# Mutating a minibinder against a Vibrio DUF3019 protein

The target is a DUF3019 domain-containing protein from Vibrio.

Target sequence: MTVPILLALFSLSGQGAVLDTPNYIVDIELHCAEGNVSCDNVTYKGVSKRSSNQIILKGHTLHRSCSDGKTPCQFVGYEFVNGKVQYRVFETGLLQVKNNHGVTLIEEQGQWNYDSTSGKE

Starting minibinder sequence: NEEEEIKENEKIIKQMIKVYKRLKKMLKTGKYTAQEIRNALKELESLLEQIKGDNSFKAAASFLLVRAKMAVMKKFKLTSSELKEFLASQ

Backbone model:
């Protein structure tokens, strides 16, 4: 049995980083070509340090809007939506989760690193 | 004018992509000095600052710089604080 290959040399490994906050480990993976203005294919994997519960979301890069109100400008982080709950992970290392009433459910400053279980000091 | 600004920004982005590709090659081959890595990241930072106006060139440039930093952090298993210290050293 032969499956036609459309020459999709998919890189299944995206470029990523890990945000380590007091209560969460957040793995961010980018699945877009380098040099793009923005990315609509970003994976969020969050793991609670207390419960070990995890969540996996798909989202996009978050940018400040240009003066035209719609064109992406300065990169500021990533955004994901889980139903009516908004997740934002900022390049500064801030994890912010809000419900659809604007109530902040989580707001934690973390540090970016590459090893989520690191003994690295 | 706007056309000259666009052409200047295109030139900056092309240079940033060139520097980024050189950085990625150095990380992949392992053929580099610490100073060469530092210089590449600093050049990307400087080029981002040269982008004129509030436009999608700023988006591309700022995003590319973040991706460059991610690659260096991955290679050397650095935290963001450690990367900042690396860039601040000679």

All structures and mutation effects described here come from computation, with no experimental measurement.

## Design 1: V66H

Problem: Does V66H improve recognition of the target over the starting design, our initial baseline?

Solution: No, predicted recognition worsens. Val66, on the binder's third helix, rests against the target's Phe75. Histidine keeps that contact and adds a hydrogen bond to target Tyr78. The bond may not repay the cost of putting a larger, polar ring against a hydrophobic surface. Valine stays.

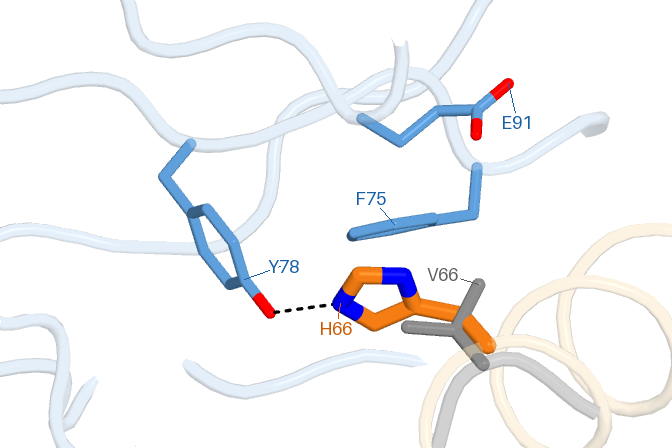
V66H beside target Phe75, Tyr78 and Glu91, with the old side chain gray, the new one orange and target residues blue. Each close-up shows one of several predicted models, with close polar atoms joined by dashes; the discussion ignores those that don't recur across predictions.

## Design 2: Y20I and D54Y

Problem: Would passing over Y20I with D54Y mean missing a better binder?

Solution: No, predicted binding declines sharply. On the binder's first helix, Tyr20 hydrogen-bonds to target Glu34, which isoleucine hardly reaches. In a binder loop, replacing Asp54 with tyrosine trades a salt bridge to target Arg64 for packing against Arg64 and Gln74. Either lost polar interaction, or the added bulk, could be responsible. Neither mutation is kept.

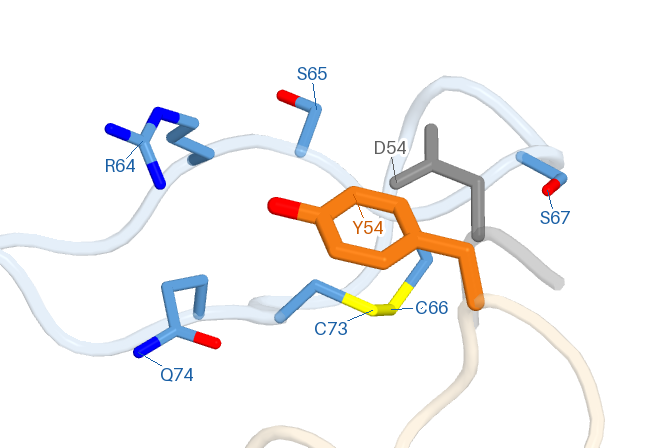
D54Y among target Arg64, Cys66, Ser67, Cys73 and Gln74.

## Design 3: T79N

Problem: Is T79N expected to enhance or reduce affinity?

Solution: It is expected to enhance it, and this design becomes the baseline. In the loop before the binder's fourth helix, asparagine does what threonine does, hydrogen-bonding to target Gln111 and lying against Gln111 and Asn113. Nearby, binder Lys77 takes over from Lys74 against target Tyr114, while Lys74 bonds to the backbone of target Ser118. The benefit may therefore come from how the surrounding loop settles.

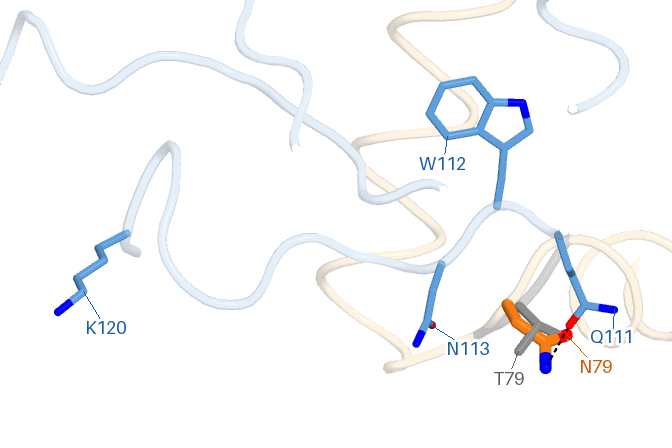
T79N with target Gln111, Trp112, Asn113 and Lys120.

## Design 4: S80Q and K84E

Problem: Would the S80Q and K84E variant be preferred over the baseline for engaging the target?

Solution: No, the baseline is predicted to bind better, and it stays. Ser80, at the start of the binder's fourth helix, hydrogen-bonds to the backbone of target Trp112 through both its backbone and its hydroxyl. Glutamine loses the side-chain bond. Binder position 84 makes no lasting contact as either residue, although its charge reversal could still contribute.

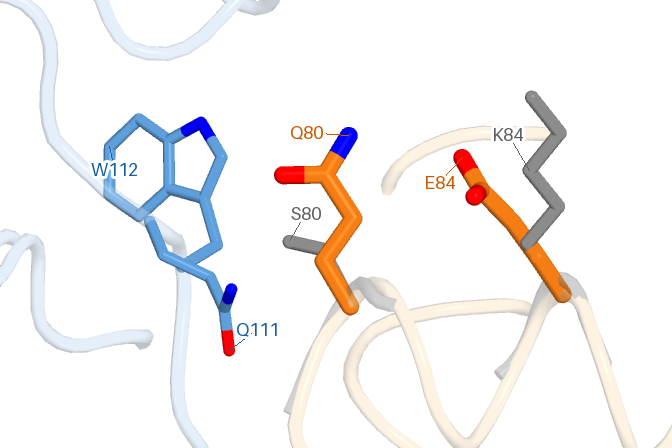
S80Q and K84E with target Gln111 and Trp112.

## Design 5: A60P and L78A

Problem: Does the A60P and L78A variant bind the target more tightly than the baseline?

Solution: No, modelled binding is much weaker, so both are discarded. Binder position 60 still touches target Val37, but proline lacks a backbone NH and may distort the third helix. In the binder's later loop, Leu78 grazes target Asn113 and Tyr114, while alanine has no lasting contact. The whole binder shifts on the target, and either mutation could be the cause.

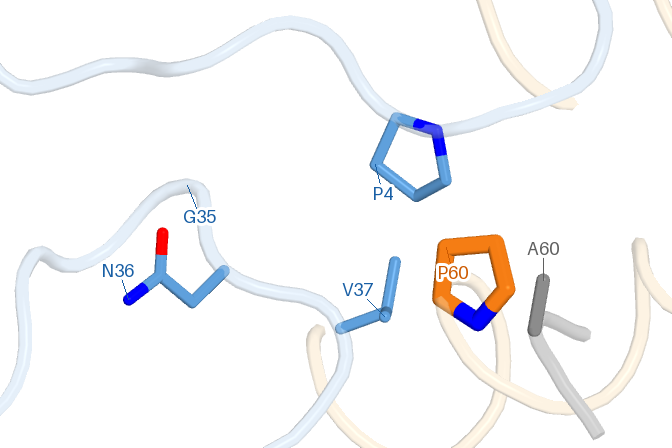
A60P near target Pro4, Gly35, Asn36 and Val37.

## Design 6: R67K and K77R

Problem: Does the R67K and K77R variant retain less affinity than the baseline?

Solution: Yes, it is predicted to retain far less. Arg67, on the binder's third helix, hydrogen-bonds to target Gln15 and the backbones of Cys32 and Ala33. Lysine bonds instead to the backbones of target Glu34 and Asn36, and binder Met70 loses its packing. Binder position 77 leaves target Tyr114 for a bond to the Gly119 backbone. Both mutations preserve charge, suggesting that shape and hydrogen-bond geometry matter here. Neither carries forward.

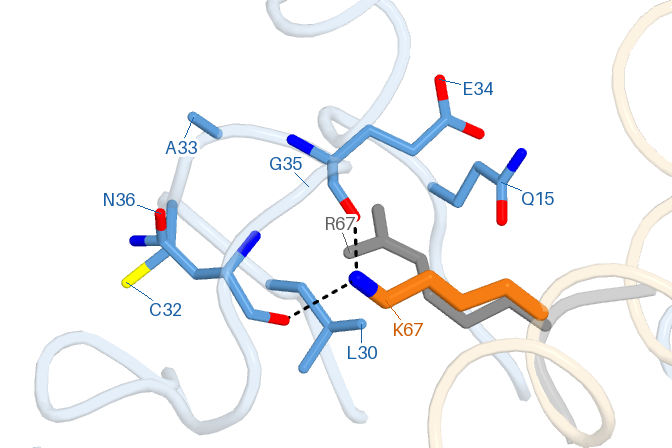
R67K among target Gln15, Leu30 and Cys32 through Asn36.

## Design 7: V66H alongside T79N

Problem: Does V66H improve recognition when the baseline carries T79N?

Solution: No, computed recognition worsens greatly. Binder His66 again touches target Phe75 and bonds to target Tyr78, while binder Lys58 and Lys74 lose contacts with target Gln74 and Ser118, respectively. Compact, nonpolar valine appears to suit this spot in both backgrounds, and it remains.

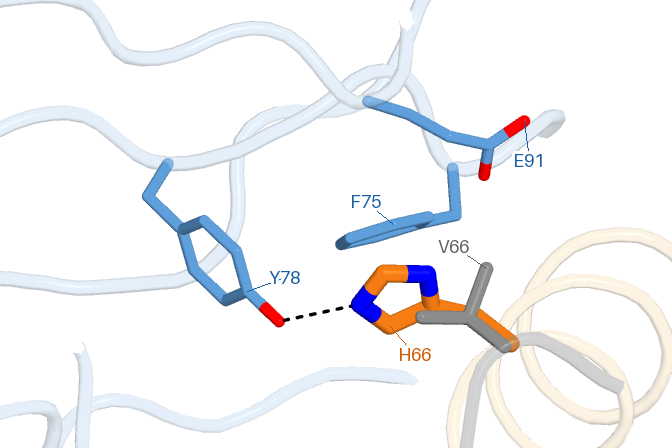
V66H with target Phe75, Tyr78 and Glu91.

## Design 8: D54K and N55Q

Problem: Would leaving out D54K with N55Q mean missing a better binder?

Solution: No, predicted binding falls steeply, so the pair is dropped. Binder Asp54 forms a salt bridge with target Arg64, whereas lysine makes no lasting contact, perhaps because like charges repel. Binder position 55 only brushes target Cys66, Pro72 and Cys73 with either amide. The charge reversal is the likelier cause, though it is not tested alone.

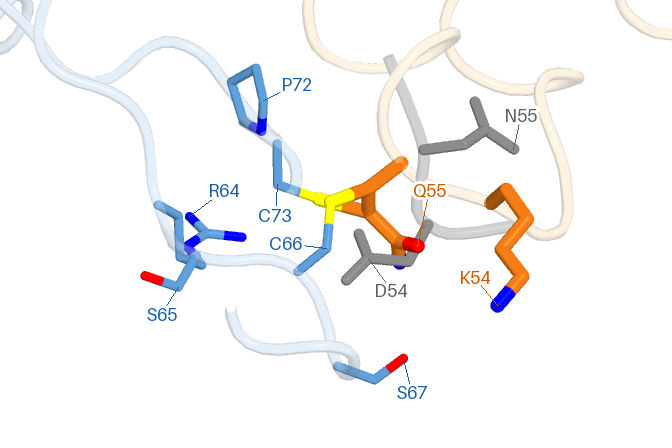
D54K and N55Q near target Arg64, Cys66, Ser67, Pro72 and Cys73.

## Design 9: K58V and A60Q

Problem: Are K58V and A60Q together expected to raise or lower affinity?

Solution: They are expected to raise it, and both join T79N in the baseline. Early in the binder's third helix, Val58 keeps lysine's contact with target Gln74 and adds Cys73, a good partner for a nonpolar side chain. Binder Gln60 keeps alanine's contact with target Val37 and reaches far enough to hydrogen-bond to the Gly35 backbone. Farther away, binder Leu78 gains a backbone bond with target Tyr114. The credit belongs to the pair.

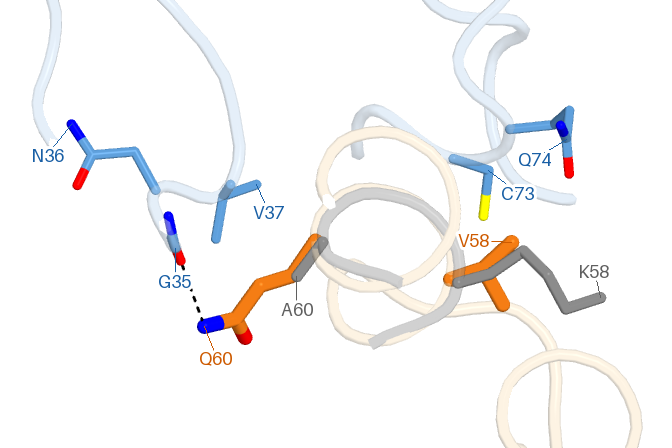
A60Q and K58V with target Gly35, Val37, Cys73 and Gln74.

## Design 10: A59F and M73K

Problem: Would A59F with M73K be preferred over the baseline?

Solution: No, the baseline binds better in the prediction and is retained. Binder Ala59 sits against target Pro72 and Cys73, and phenylalanine extends that contact to Val37, Ser38 and His63. However, binder Gln60 loses its bond to target Gly35. Farther along the helix, Met73 lies against target Trp112 and Asn113, while lysine only skims that area. Crowding at one end or lost hydrophobic packing at the other may outweigh the gains.

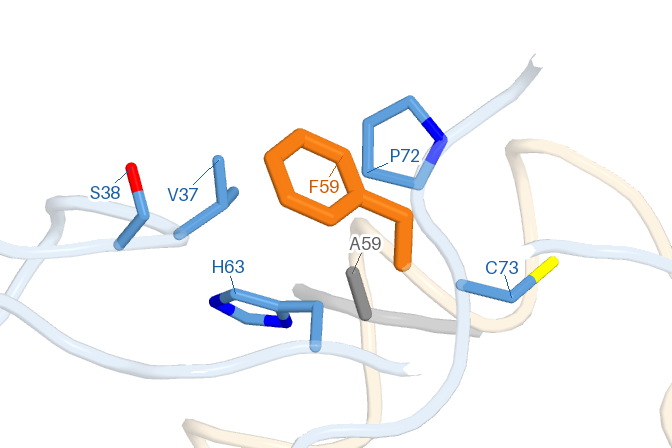
A59F among target Val37, Ser38, His63, Pro72 and Cys73.

## Design 11: A59L and Q60F

Problem: Does the A59L and Q60F variant bind more tightly than the baseline?

Solution: No, predicted binding is far weaker, and neither mutation is kept. The binder moves, carrying Leu59 away from target Pro72 and Cys73 to Leu6, Phe75 and Glu91. Binder Phe60 takes over the vacated patch but cannot make glutamine's bond to target Gly35. The larger hydrophobic pair seems not to fit the original arrangement.

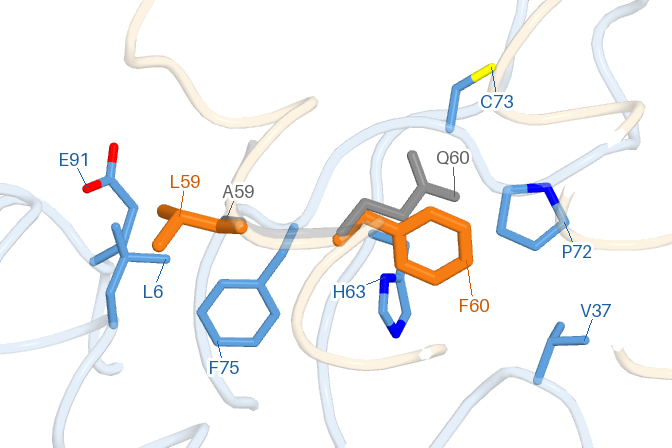
A59L and Q60F near target Leu6, Val37, Pro72, Cys73 and Phe75, with the old binder overlaid on the new pose.

## Design 12: S80G

Problem: Does the S80G variant retain less affinity than the baseline?

Solution: No, its predicted affinity is about the same. In this baseline, binder Ser80 touches target Trp112 and bonds to it only backbone to backbone. Glycine gives up the packing but keeps the bond, suggesting that the main chain does the important work. With no gain, serine stays.

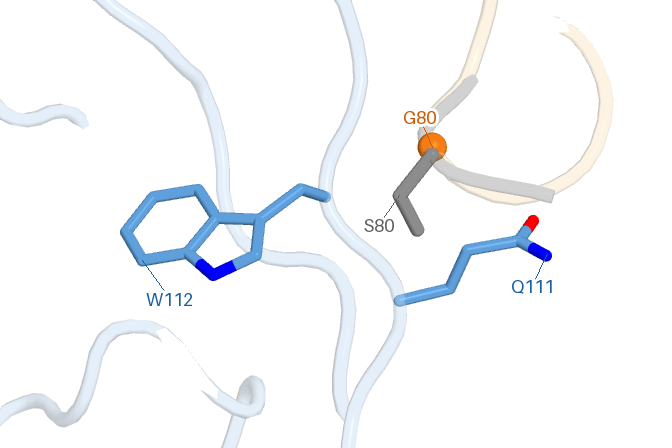
S80G beside target Gln111 and Trp112.

## Design 13: N79E

Problem: Does N79E confer improved recognition of the target?

Solution: No, modelled recognition worsens, so binder Asn79 remains. Glutamate preserves the contacts with target Gln111 and Asn113, but binder Lys77 and Leu78 both lose their hold on target Tyr114. As with T79N, the direct contacts do not explain the result, and the position may act through its neighbors.

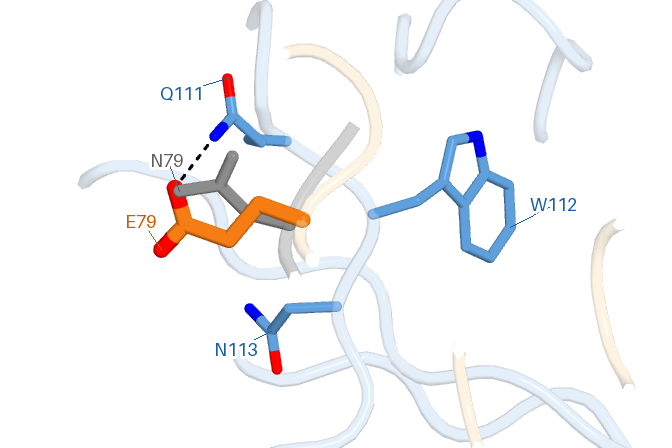
N79E with target Gln111, Trp112 and Asn113.

## Design 14: Y20E and L78Y

Problem: Would skipping Y20E with L78Y mean missing a better binder?

Solution: No, computed binding declines heavily, and the baseline stands. Glutamate at binder position 20 loses tyrosine's contact with target Glu34, plausibly through charge repulsion. Tyrosine at binder position 78 touches target Leu12 and gives up the backbone bond to Tyr114. The binder shifts, and its Arg67 stops hydrogen-bonding to target Gln15. Either mutation could drive this.

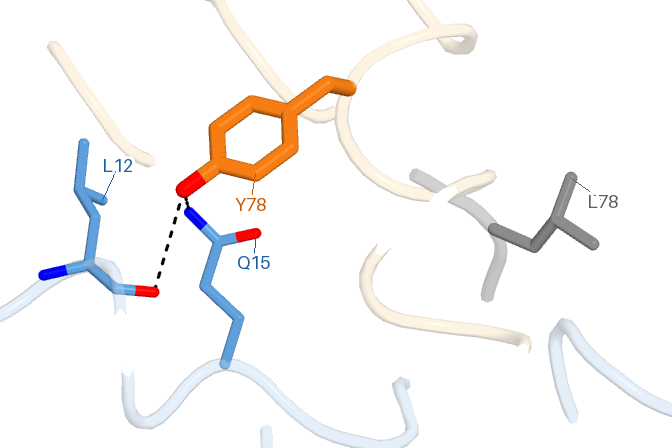
L78Y near target Leu12 and Gln15, with the old binder overlaid on the new pose.

## Design 15: F63R

Problem: Is F63R expected to enhance or reduce affinity?

Solution: It is expected to reduce it greatly. Phe63, in the middle of the binder's third helix, nestles among target Leu30, Ser38, Cys39, Thr61 and Phe75. Arginine touches only target Val37 and Phe75, and binder Gln60 and Arg67 lose contacts too. A flexible, charged side chain is probably a poor substitute for an aromatic ring in this uncharged pocket. Phenylalanine stays.

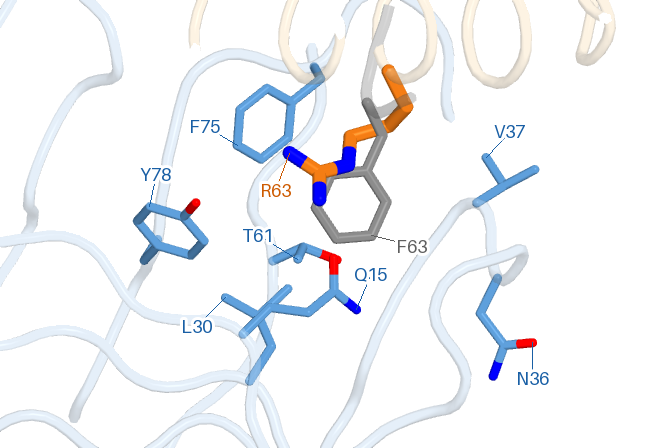
F63R among target Leu30, Val37, Thr61 and Phe75.

## Design 16: L64M

Problem: Would L64M be preferred over the baseline for engaging the target?

Solution: No, neither is predicted to bind better. Leucine and methionine at this position on the binder's third helix both just graze target Gly35, so the exchange probably has little to act on. Leucine is retained.

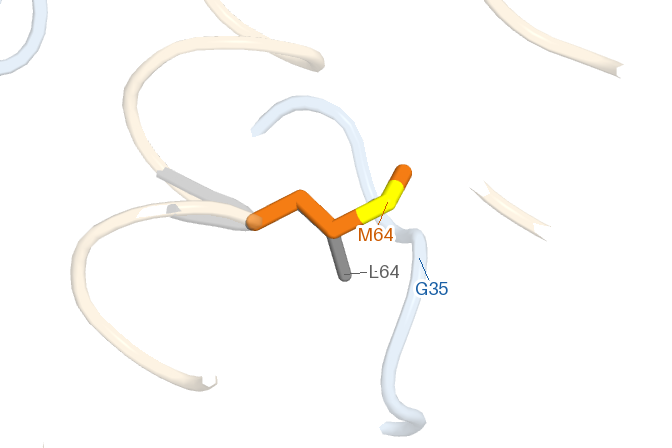
L64M beside target Gly35.

## Design 17: Y20V and D54S

Problem: Does the Y20V and D54S variant bind more tightly than the baseline?

Solution: No, predicted binding is essentially unchanged, and the baseline stays. Binder Val20 loses tyrosine's hydrogen bond to target Glu34. Binder Ser54 keeps a bond to the backbone of target Ser67 but gives up aspartate's contacts with Cys66 and the Ser67 side chain. Neither original residue seems indispensable in this baseline, which already lacks the salt bridge to target Arg64. The earlier losses may reflect the particular replacements, their partner mutations or the background.

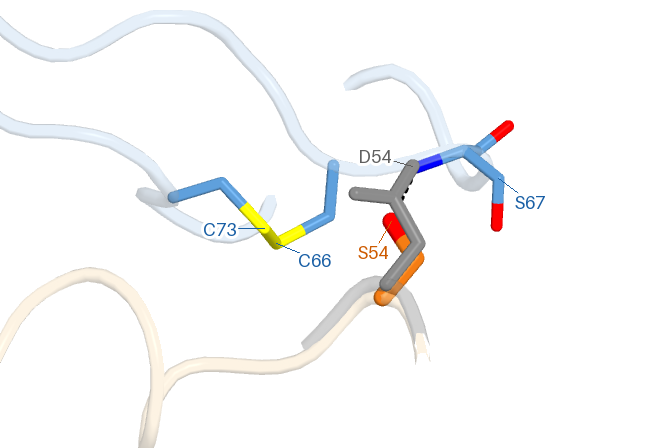
D54S with target Cys66, Ser67 and Cys73.

## Design 18: L78A

Problem: Does the variant with L78A alone retain less affinity than the baseline?

Solution: Yes, far less is predicted, so leucine stays. The backbone bond from binder position 78 to target Tyr114 disappears, and binder Asn79 lets go of target Gln111 and Asn113. Alanine has the same backbone groups, so leucine's side chain probably holds the loop in position.

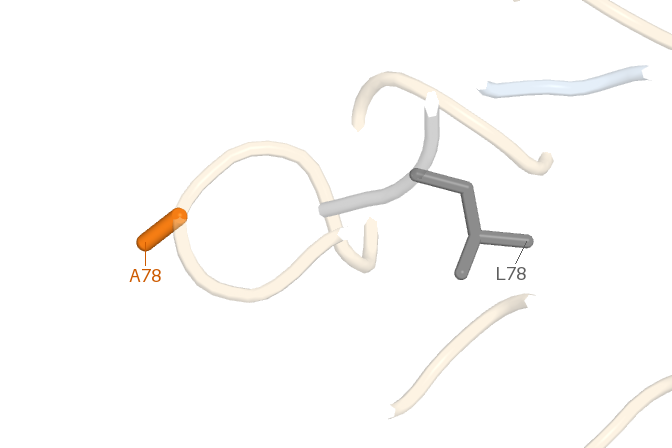
L78A with the old binder overlaid on the new pose and no target residue near enough to draw.

## The design with K58V, A60Q and T79N

The best design is Design 9, which carries K58V, A60Q and T79N. It is predicted to bind far better than the start, and its interface is modelled with confidence.

Final sequence: NEEEEIKENEKIIKQMIKVYKRLKKMLKTGKYTAQEIRNALKELESLLEQIKGDNSFVAQASFLLVRAKMAVMKKFKLNSSELKEFLASQ

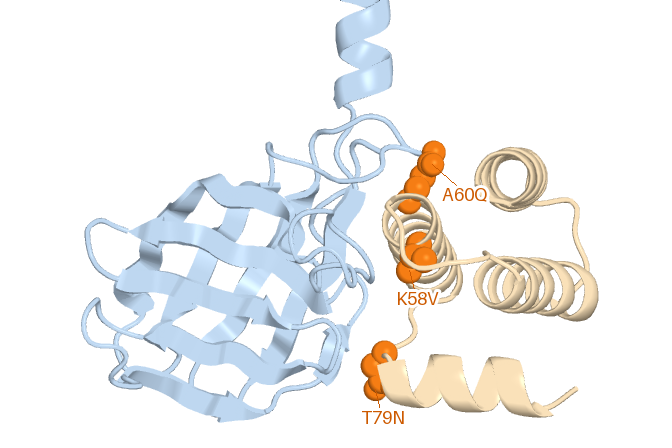
The final complex, with the target pale blue, the binder pale orange and the side chains changed by K58V, A60Q and T79N as orange spheres.

## What this target wants from a binder

The predictions favor an interface built on the binder's third helix. Aromatic Phe63 fills the pocket between target Leu30 and Phe75, supported by the binder's nonpolar Val66, Met70 and Met73, while Arg67 hydrogen-bonds to target Gln15 and nearby backbone. Early in that helix, the favored combination is nonpolar Val58, small Ala59 and hydrogen-bonding Gln60. Among these positions, only 63 and 66 are tested individually, and Met70 is never varied.

The next binder loop and the start of the fourth helix engage target Gln111 through Tyr114, partly backbone to backbone. Here the predictions favor leucine at binder position 78 and the neutral amide of asparagine at 79. The binder tolerates S80G, L64M and the Y20V and D54S pair.

The predictions argue against arginine at binder position 63, histidine at 66, alanine at 78 and glutamate at 79. Paired mutations also cast doubt on bulk at 59, proline or phenylalanine at 60, lysine at 67 or 73, tyrosine or lysine at 54, and a negative charge facing target Glu34. Extra contacts appear to help only when the third helix and the following loop stay seated.